# Nanobody design against a periplasmic divalent cation tolerance protein

Target, from Synechococcales: MTGSIDQEQQLLTIHTTVANLDDARQLARRVVAGRLAACAQLQPIDSLYFWKGELVEEQEIRISFKTSRGQQPALMELIREAHPYELPEISTTPLQDVDPAYRRWLIEQVQPSGAPAPAQEPKKEPEQEPKSPWQSDPIAER

Starting nanobody, numbered sequentially along the chain: EVQLVESGGGVVQPGGSLRLSCVASRIIKRLGVMAWYRQTPGNQRDWLATISSDGRASYADSVKGRFTVSRDNAKNTVYLQMNSLRPEDTALYYCRDLGKDYWGQGTLVTVSS

Structure prediction before any mutation:
Amino acid sequence: MTGSIDQEQQLLTIHTTVANLDDARQLARRVVAGRLAACAQLQPIDSLYFWKGELVEEQEIRISFKTSRGQQPALMELIREAHPYELPEISTTPLQDVDPAYRRWLIEQVQPSGAPAPAQEPKKEPEQEPKSPWQSDPIAER
Amino acid sequence: EVQLVESGGGVVQPGGSLRLSCVASRIIKRLGVMAWYRQTPGNQRDWLATISSDGRASYADSVKGRFTVSRDNAKNTVYLQMNSLRPEDTALYYCRDLGKDYWGQGTLVTVSS
């Protein structure tokens, strides 16, 4: 059993930044719904940089997408196409020593098994993966 | 106005094959990263496959080995070749351009004796 499957399932974070939370949520929703990433983490940041000869100081939202190497090319392409900036930051950081339960959950999100529901599935709250610690809504919508 | 149109759905026996097409309207100059989903009544849409503009594809485990996504960028068309169809593949099938966030209207596939 083979190194290319192990390589495709190597985990990484893909980073980008957008101007505000609405843009961040719009991009993140499409990425996660397309199974290009298992989750997107959004953080307010302060950025300083030169742009077209001027020193810019602004607040932005940093998006960190947790995904697998197999999804990296398609995710980076999607970010380039959908991104509101003329020249977006798009970069990656490998993940090392990932907790085994988190690793399994992450891989399942980007390569779901599609196991059929039981013959009589109870009408309970959706139970797909370990609960997100920040999922306080009664029902995950979308 | 509809920007993506799926076609190729129909009734097929178990073990059979169908090829679905997703064609962009003239408004869309170039398809981006594309995905296929399916939906049964009362359920959320299930992701099946994603394909990048250069043709790299990924699949849900439930369809890997049976379904193949491909694209013809000159025709602004994405395809889903479905082989070894099973009754549980009966669903409404949708394509989506993830970069532009457009959905097609769906095409129905029924797998039954």
């Amino acid at each position: 059993m083979t190194g290319s499957i192990d390589q495709e399932q190597q985990l990484l974070t893909i980073h980008t930044t957008v101007a505000n939370l609405d843009d961040a949520r719009q991009l993140a929703r499409r990425v996660v719904a397309g199974r290009l990433a298992a989750c997107a983490q959004l953080q307010p940041i302060d950025s300083l940089y030169f742009w077209k000869g001027e020193l810019v100081e602004e607040q932005e939202i940093r998006i960190s997408f947790k995904t697998s190497r197999g999804q990296q090319p398609a995710l980076m392409e999607l970010i380039r196409e959908a991104h509101p900036y003329e020249l977006p930051e798009i970069s990656t950081t490998p993940l090392q020593d990932v907790d085994p339960a988190y690793r399994r959950w992450l891989i399942e999100q980007v390569q779901p098994s599609g196991a059929p529901a039981p013959a009589q599935e109870p009408k309970k709250e959706p139970e797909q993966e370990p609960k997100s610690p920040w999922q306080s809504d009664p029902i995950a919508e979308r | 106005e509809v920007q993506l149109v799926e076609s190729g759905g129909g009734v097929v026996q178990p073990g059979g094959s169908l090829r679905l097409s997703c064609v962009a309207s003239r408004i869309i100059k170039r398809l981006g990263v594309m995905a296929w989903y399916r939906q049964t009544p009362g359920n959320q849409r299930d992701w099946l496959a994603t394909i990048s503009s250069d043709g790299r594809a990924s699949y849900a485990d439930s369809v890997k080995g049976r379904f193949t996504v491909s694209r013809d960028n000159a025709k602004n068309t994405v395809y889903l070749q479905m082989n070894s169809l099973r009754p549980e593949d009966t669903a409404l099938y949708y394509c989506r351009d993830l970069g532009k966030d457009y959905w097609g209207q769906g095409t129905l596939v029924t797998v039954s004796s």

All structures and effects here are computed, by comparing predicted interfaces, rather than measured.

## CDR2 and CDR3

Ser58→Asn/Gly99→Thr/Asp101→Glu is expected to reduce affinity. In the starting binder, Ser58 in CDR2 hydrogen-bonds to target Gln71, while in CDR3 the Gly99 backbone bonds to target Arg30 and Asp101 rests against that arginine. The candidate cannot be placed reliably on the target, so its contacts offer no explanation. The starting design remains the incumbent.

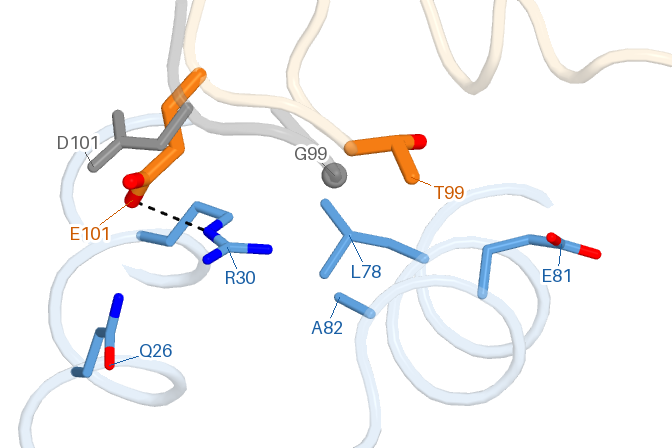
Gly99→Thr and Asp101→Glu near target Arg30 and Glu81, with old side chains gray, new ones orange and target residues blue. Dashes in these pictures mark polar contacts in a single prediction; the text follows the consensus of the predictions, so the two can differ.

With Ser52→Ile/Ser58→Asn/Gly99→Thr, predicted affinity rises. Ser52 touched only target Ala74, whereas the larger, nonpolar Ile52 also covers Pro73 and Glu77. Asn58 hydrogen-bonds to target Gln111 and the Gly70 backbone. Thr99 keeps the backbone bond to target Arg30 and adds a hydrogen bond to Glu81, which loses its salt bridge with binder Lys100 but also an unfavorable neighbor in binder Asp97.

Asn58 and Thr99 were in the previous candidate too, so the difference lies in adding Ile52, keeping Asp101, or both. All three mutations are carried forward.

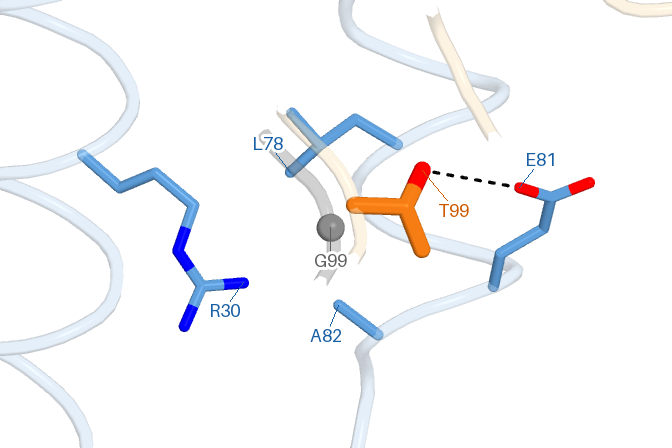
Gly99→Thr beside target Arg30, Leu78, Glu81 and Ala82.

Asn58→Gly lowers predicted affinity. Without a side chain, this position no longer holds target Gly70 or Gln111, and the neighboring binder Tyr59 loses its backbone bond to Gln111. As a lone mutation, it supports a contribution from the asparagine, which stays.

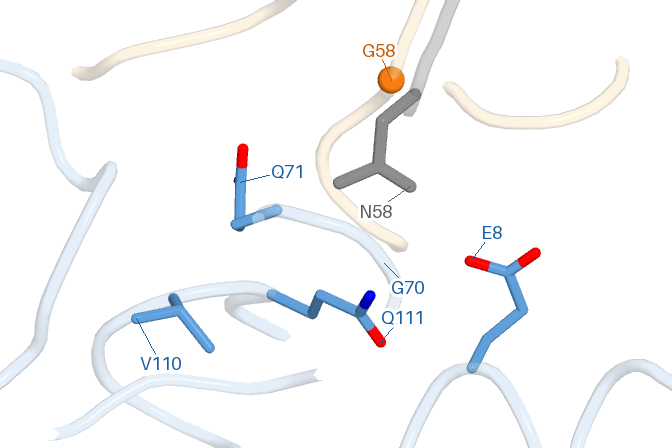
Asn58→Gly near target Gly70, Gln71 and Gln111.

## CDR3 beside target Arg30

Arg96→Tyr/Lys100→Asn is expected to enhance affinity. Arg96 only grazed target Arg30, Ala33 and Gly34, and Lys100 had no stable partner in the incumbent. Both replacements merely brush target Arg30, but binder Leu98 regains a backbone hydrogen bond to it that the starting design had. Removing positive charge near an arginine may help, though the direct contacts explain little and the two effects cannot be separated. This candidate becomes the incumbent.

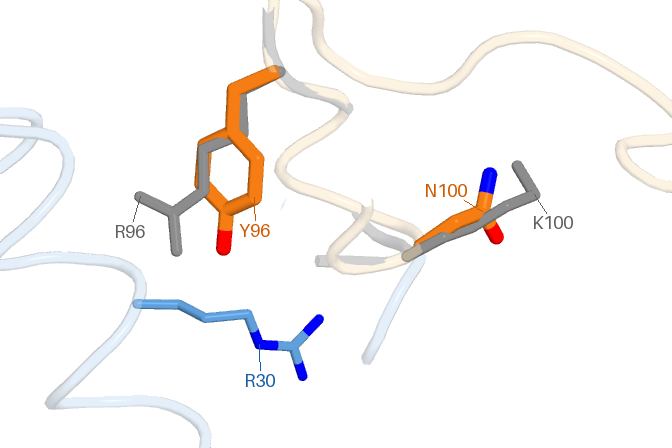
Arg96→Tyr and Lys100→Asn beside target Arg30, with the old binder laid onto the new pose.

Predicted affinity falls sharply with Leu98→Tyr/Asn100→Glu/Asp101→Tyr. Leu98 lay against target Leu78 and bonded to target Arg30 through its backbone; Tyr98 sits on Gly34 and Leu36 instead. Glu100 finds no lasting partner, and Tyr101 still touches target Arg30 but lacks a complementary charge. The binder shifts, and its framework loses hydrogen bonds from Tyr37 to target Gly34 and from Asp61 to target Pro112. The added aromatic bulk may be hard to accommodate, and the incumbent stands.

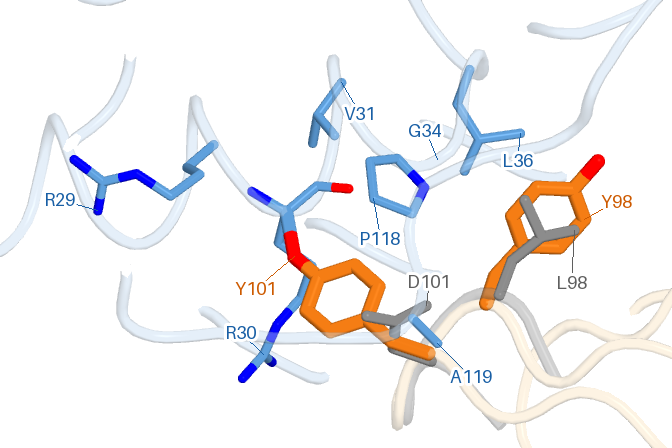
Leu98→Tyr and Asp101→Tyr near target Arg30, Gly34 and Leu36, with the old binder laid onto the new pose.

## The helix around target Ala74

Asn58→Phe is expected to reduce affinity greatly. The ring lies on target Pro73 and Ala74 but cannot replace the amide's hydrogen bond to the Gly70 backbone. Backbone bonds from binder Tyr59 to target Gln111 and from binder Asp61 to target Pro112 also disappear. Nonpolar contact here seems a poor trade for this polar network, so Asn58 is kept.

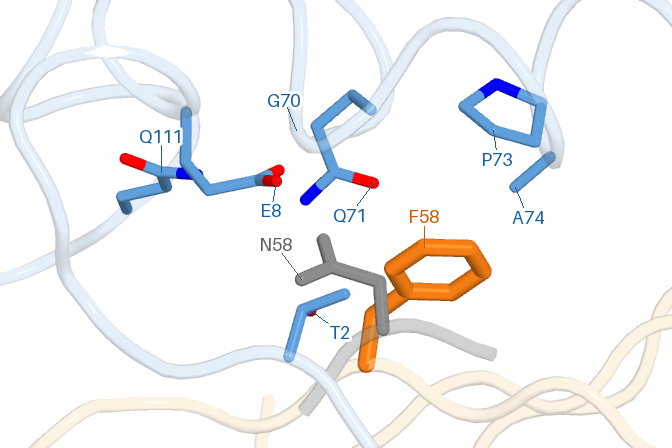
Asn58→Phe among target Gly70, Gln71, Pro73, Ala74 and Gln111.

For Val33→Ile/Asp101→Asn, the predicted loss of affinity is large. Val33 in CDR1 fits against target Glu77 and Leu78, while Ile33 contacts Leu36, Ala74 and Leu78. Asn101 stays on target Arg30, now uncharged. The pose moves, loosening the framework's hold on target Gly34, Gln111 and Pro112. Crowding at position 33 or the lost charge could be responsible, and neither mutation is retained.

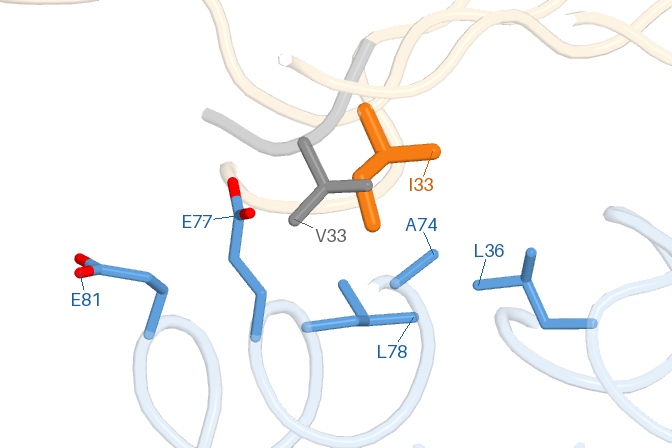
Val33→Ile near target Leu36, Ala74, Glu77 and Leu78.

Thr50→Val raises predicted affinity. In the incumbent, this CDR2 threonine barely reaches target Leu36 and Ala74. Valine, similar in shape but with a methyl in place of the hydroxyl, settles against Ala74, and binder Ser62 gains a backbone bond to target Pro112. The nonpolar surroundings probably favor the methyl. Val50 joins the incumbent.

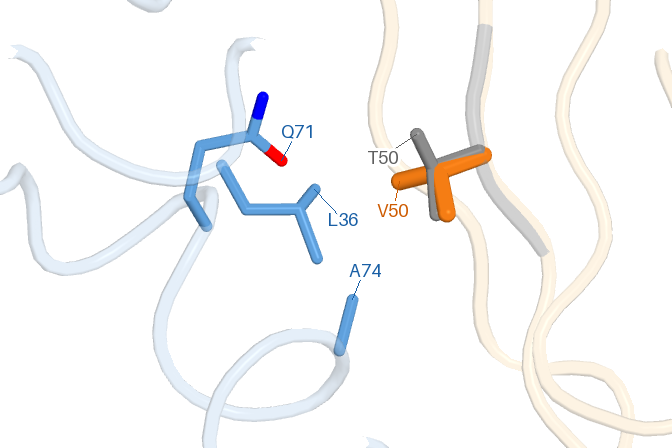
Thr50→Val beside target Leu36, Gln71 and Ala74.

Val33→Ile/Val50→Thr/Thr99→Asn brings a steep fall in predicted affinity. Ile33 again trades target Glu77 for Leu36 and Ala74, and Thr50 bonds to the target Gly34 backbone instead of resting on Ala74. Asn99 keeps a hydrogen bond to target Glu81 but loses the backbone bond to target Arg30. The binder adopts a different pose. Both candidates containing Ile33 move, which casts suspicion on it, although this one also undoes the favorable Val50. The incumbent is unchanged.

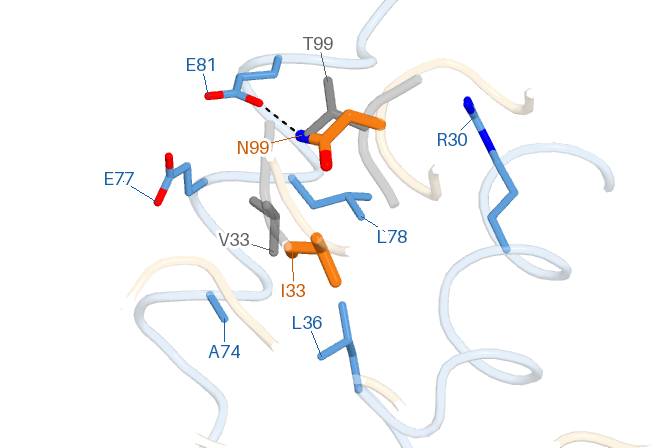
Thr99→Asn and Val33→Ile near target Arg30, Leu36, Glu77, Leu78 and Glu81.

## Polar contacts of CDR2 and CDR3

Thr99→Phe/Asp101→Arg is expected to reduce affinity substantially. Phe99 keeps the backbone bond to target Arg30 and lies over Glu81 and Ala82, but has no hydroxyl to offer Glu81. Arg101 puts a positive charge next to target Arg30. Either change could explain the loss, which new contacts with target Gly34 and Ala119 do not offset. Both mutations are dropped.

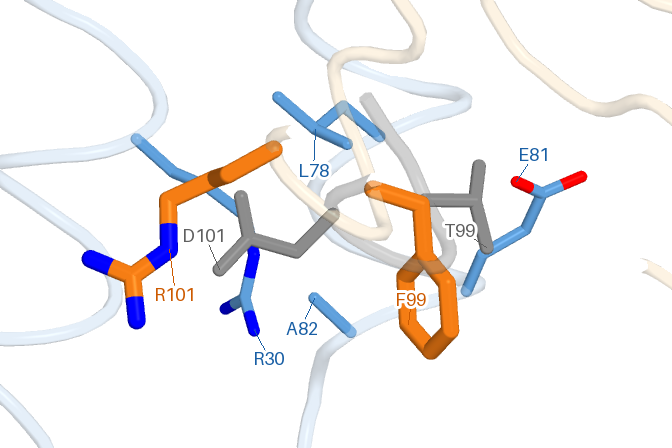
Thr99→Phe and Asp101→Arg beside target Arg30, Glu81 and Ala82.

Predicted affinity falls with Ile52→Leu/Asn58→Arg. Leu52 covers the same target residues as isoleucine. Arg58 preserves the asparagine's bonds to target Gly70 and Gln71, reaches Gln111 and forms a salt bridge with Glu8, while binder Ser62 loses its backbone bond to target Pro112. The contacts look richer overall and do not readily explain the result. Ile52 and Asn58 stay.

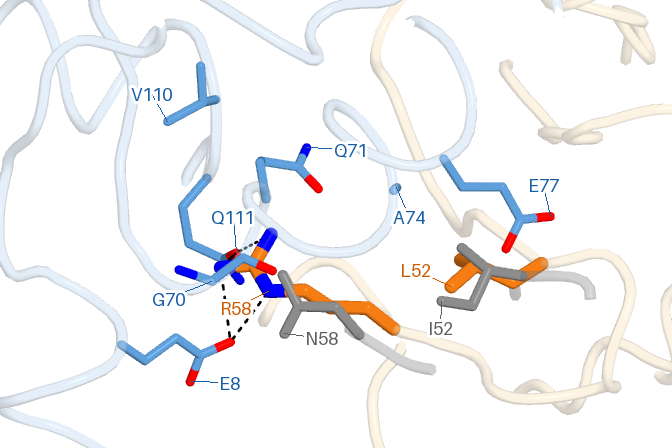
Asn58→Arg and Ile52→Leu near target Glu8, Gly70, Gln71, Ala74, Glu77 and Gln111.

Ser53→Asn/Tyr96→Phe leaves predicted affinity about the same. Asn53 in CDR2 keeps the backbone bond to target Glu77 but loses the one made by the serine hydroxyl. Phe96 sits more firmly against target Arg30 than tyrosine did. Both changes may be neutral, or they may cancel, and the incumbent holds.

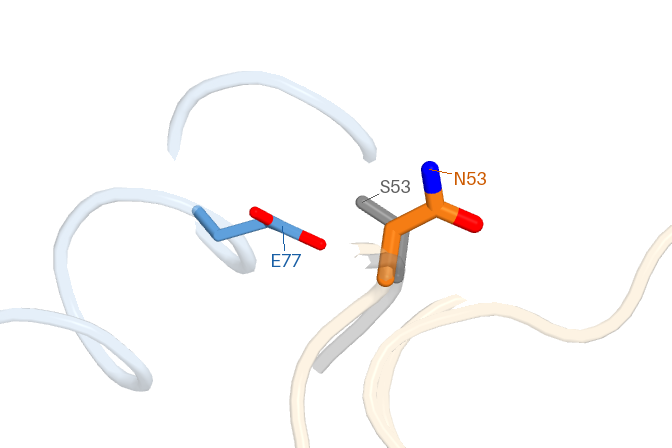
Ser53→Asn beside target Glu77.

Ser53→Tyr/Thr99→His is expected to reduce affinity. Tyr53 likewise retains only the backbone bond to target Glu77. His99 still bonds to target Arg30 and extends to Ala82, but its hydrogen bond to Glu81 now goes to the backbone rather than the carboxylate. The binder's own Arg30, in CDR1, also loses a salt bridge with target Glu81. Poorer pairing with these glutamates is a plausible cause, and the candidate is set aside.

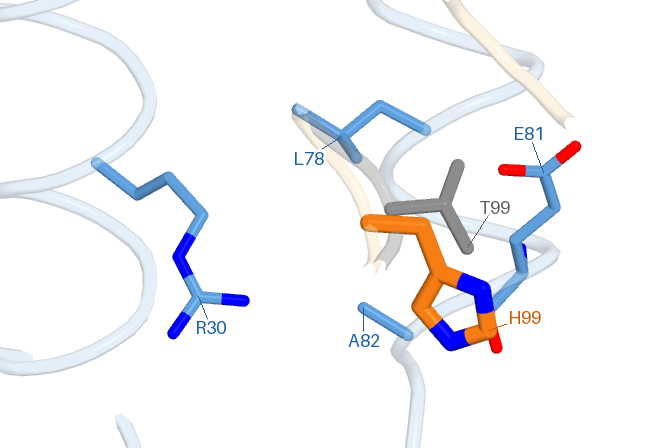
Thr99→His near target Arg30, Leu78, Glu81 and Ala82.

## CDR1 beside target Glu77 and Glu81

Gly32→Glu/Tyr96→Leu causes a large drop in predicted affinity. Gly32 hardly touched target Glu81, whereas Glu32 presses a like charge against it. Leu96 loses the tyrosine's light contact with target Arg30. The pose shifts, breaking the salt bridge from binder Arg30 to target Glu81 and detaching binder Leu98 from target Arg30 and Leu78. Repulsion is a likely factor, though it is not tested alone. Neither mutation is kept.

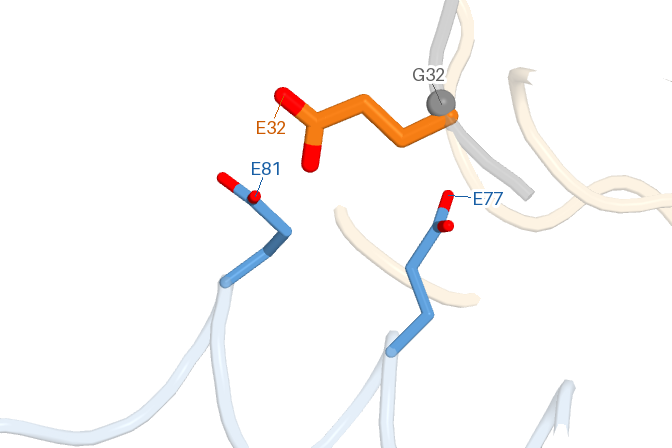
Gly32→Glu beside target Glu77 and Glu81.

With Val33→Phe, predicted affinity falls steeply. Valine nestled against target Glu77 and Leu78, but with phenylalanine no trustworthy pose emerges. Together with the Ile33 candidates, this lone mutation suggests there is little room beyond a valine, which stays.

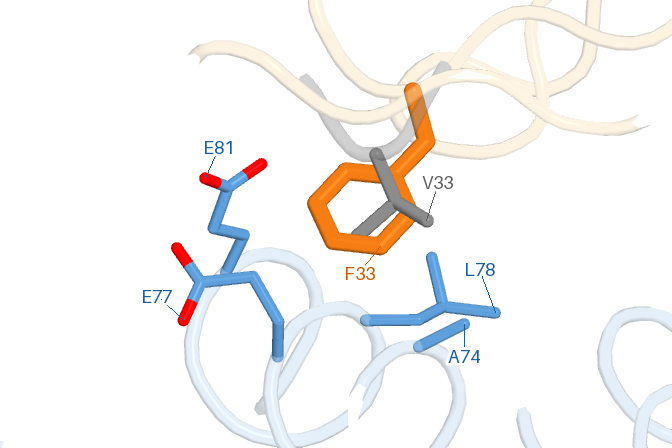
Val33→Phe near target Ala74, Glu77, Leu78 and Glu81.

## The resulting interface

The best design carries Thr50→Val/Ser52→Ile/Ser58→Asn/Arg96→Tyr/Gly99→Thr/Lys100→Asn. Its interface is modelled with confidence, and its predicted affinity is far above that of the starting nanobody.

Its sequence: EVQLVESGGGVVQPGGSLRLSCVASRIIKRLGVMAWYRQTPGNQRDWLAVIISDGRANYADSVKGRFTVSRDNAKNTVYLQMNSLRPEDTALYYCYDLTNDYWGQGTLVTVSS

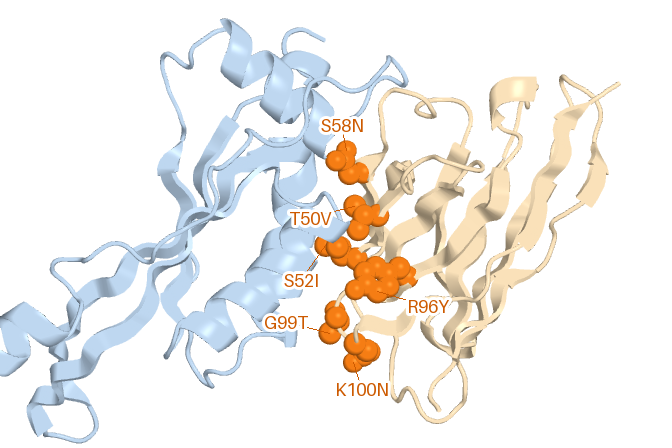
The final complex, with the target pale blue, the binder pale orange and side chains that differ from the start as orange spheres.

## What the target wants from a binder

The predictions favor compact nonpolar side chains against the target helix spanning Pro73 to Leu78: binder Val33, Val50, Ile52 and Leu98. Single mutations support valine at 33 and 50, while the evidence for the other two comes from combinations.

Around this patch they favor modestly sized polar groups. Binder Asn58 bonds to target Gly70 and Gln71, Ser53 to Glu77, and Thr99 to Glu81 and, through its backbone, Arg30. Near target Arg30, the best design keeps Asp101 and has neutral residues at 96 and 100. Every candidate that replaces Asp101 fares worse, though each carries other mutations.

The predictions also favor preserving the framework contacts, Tyr37 with target Gly34 and Trp47, Asp61 and Ser62 with target Pro112, along with the salt bridge from binder Arg30 to target Glu81. They argue against extra bulk at binder position 33 and glycine or phenylalanine at 58 and, less directly, against rings at 98 and 99, negative charge beside target Glu81 and positive charge beside target Arg30.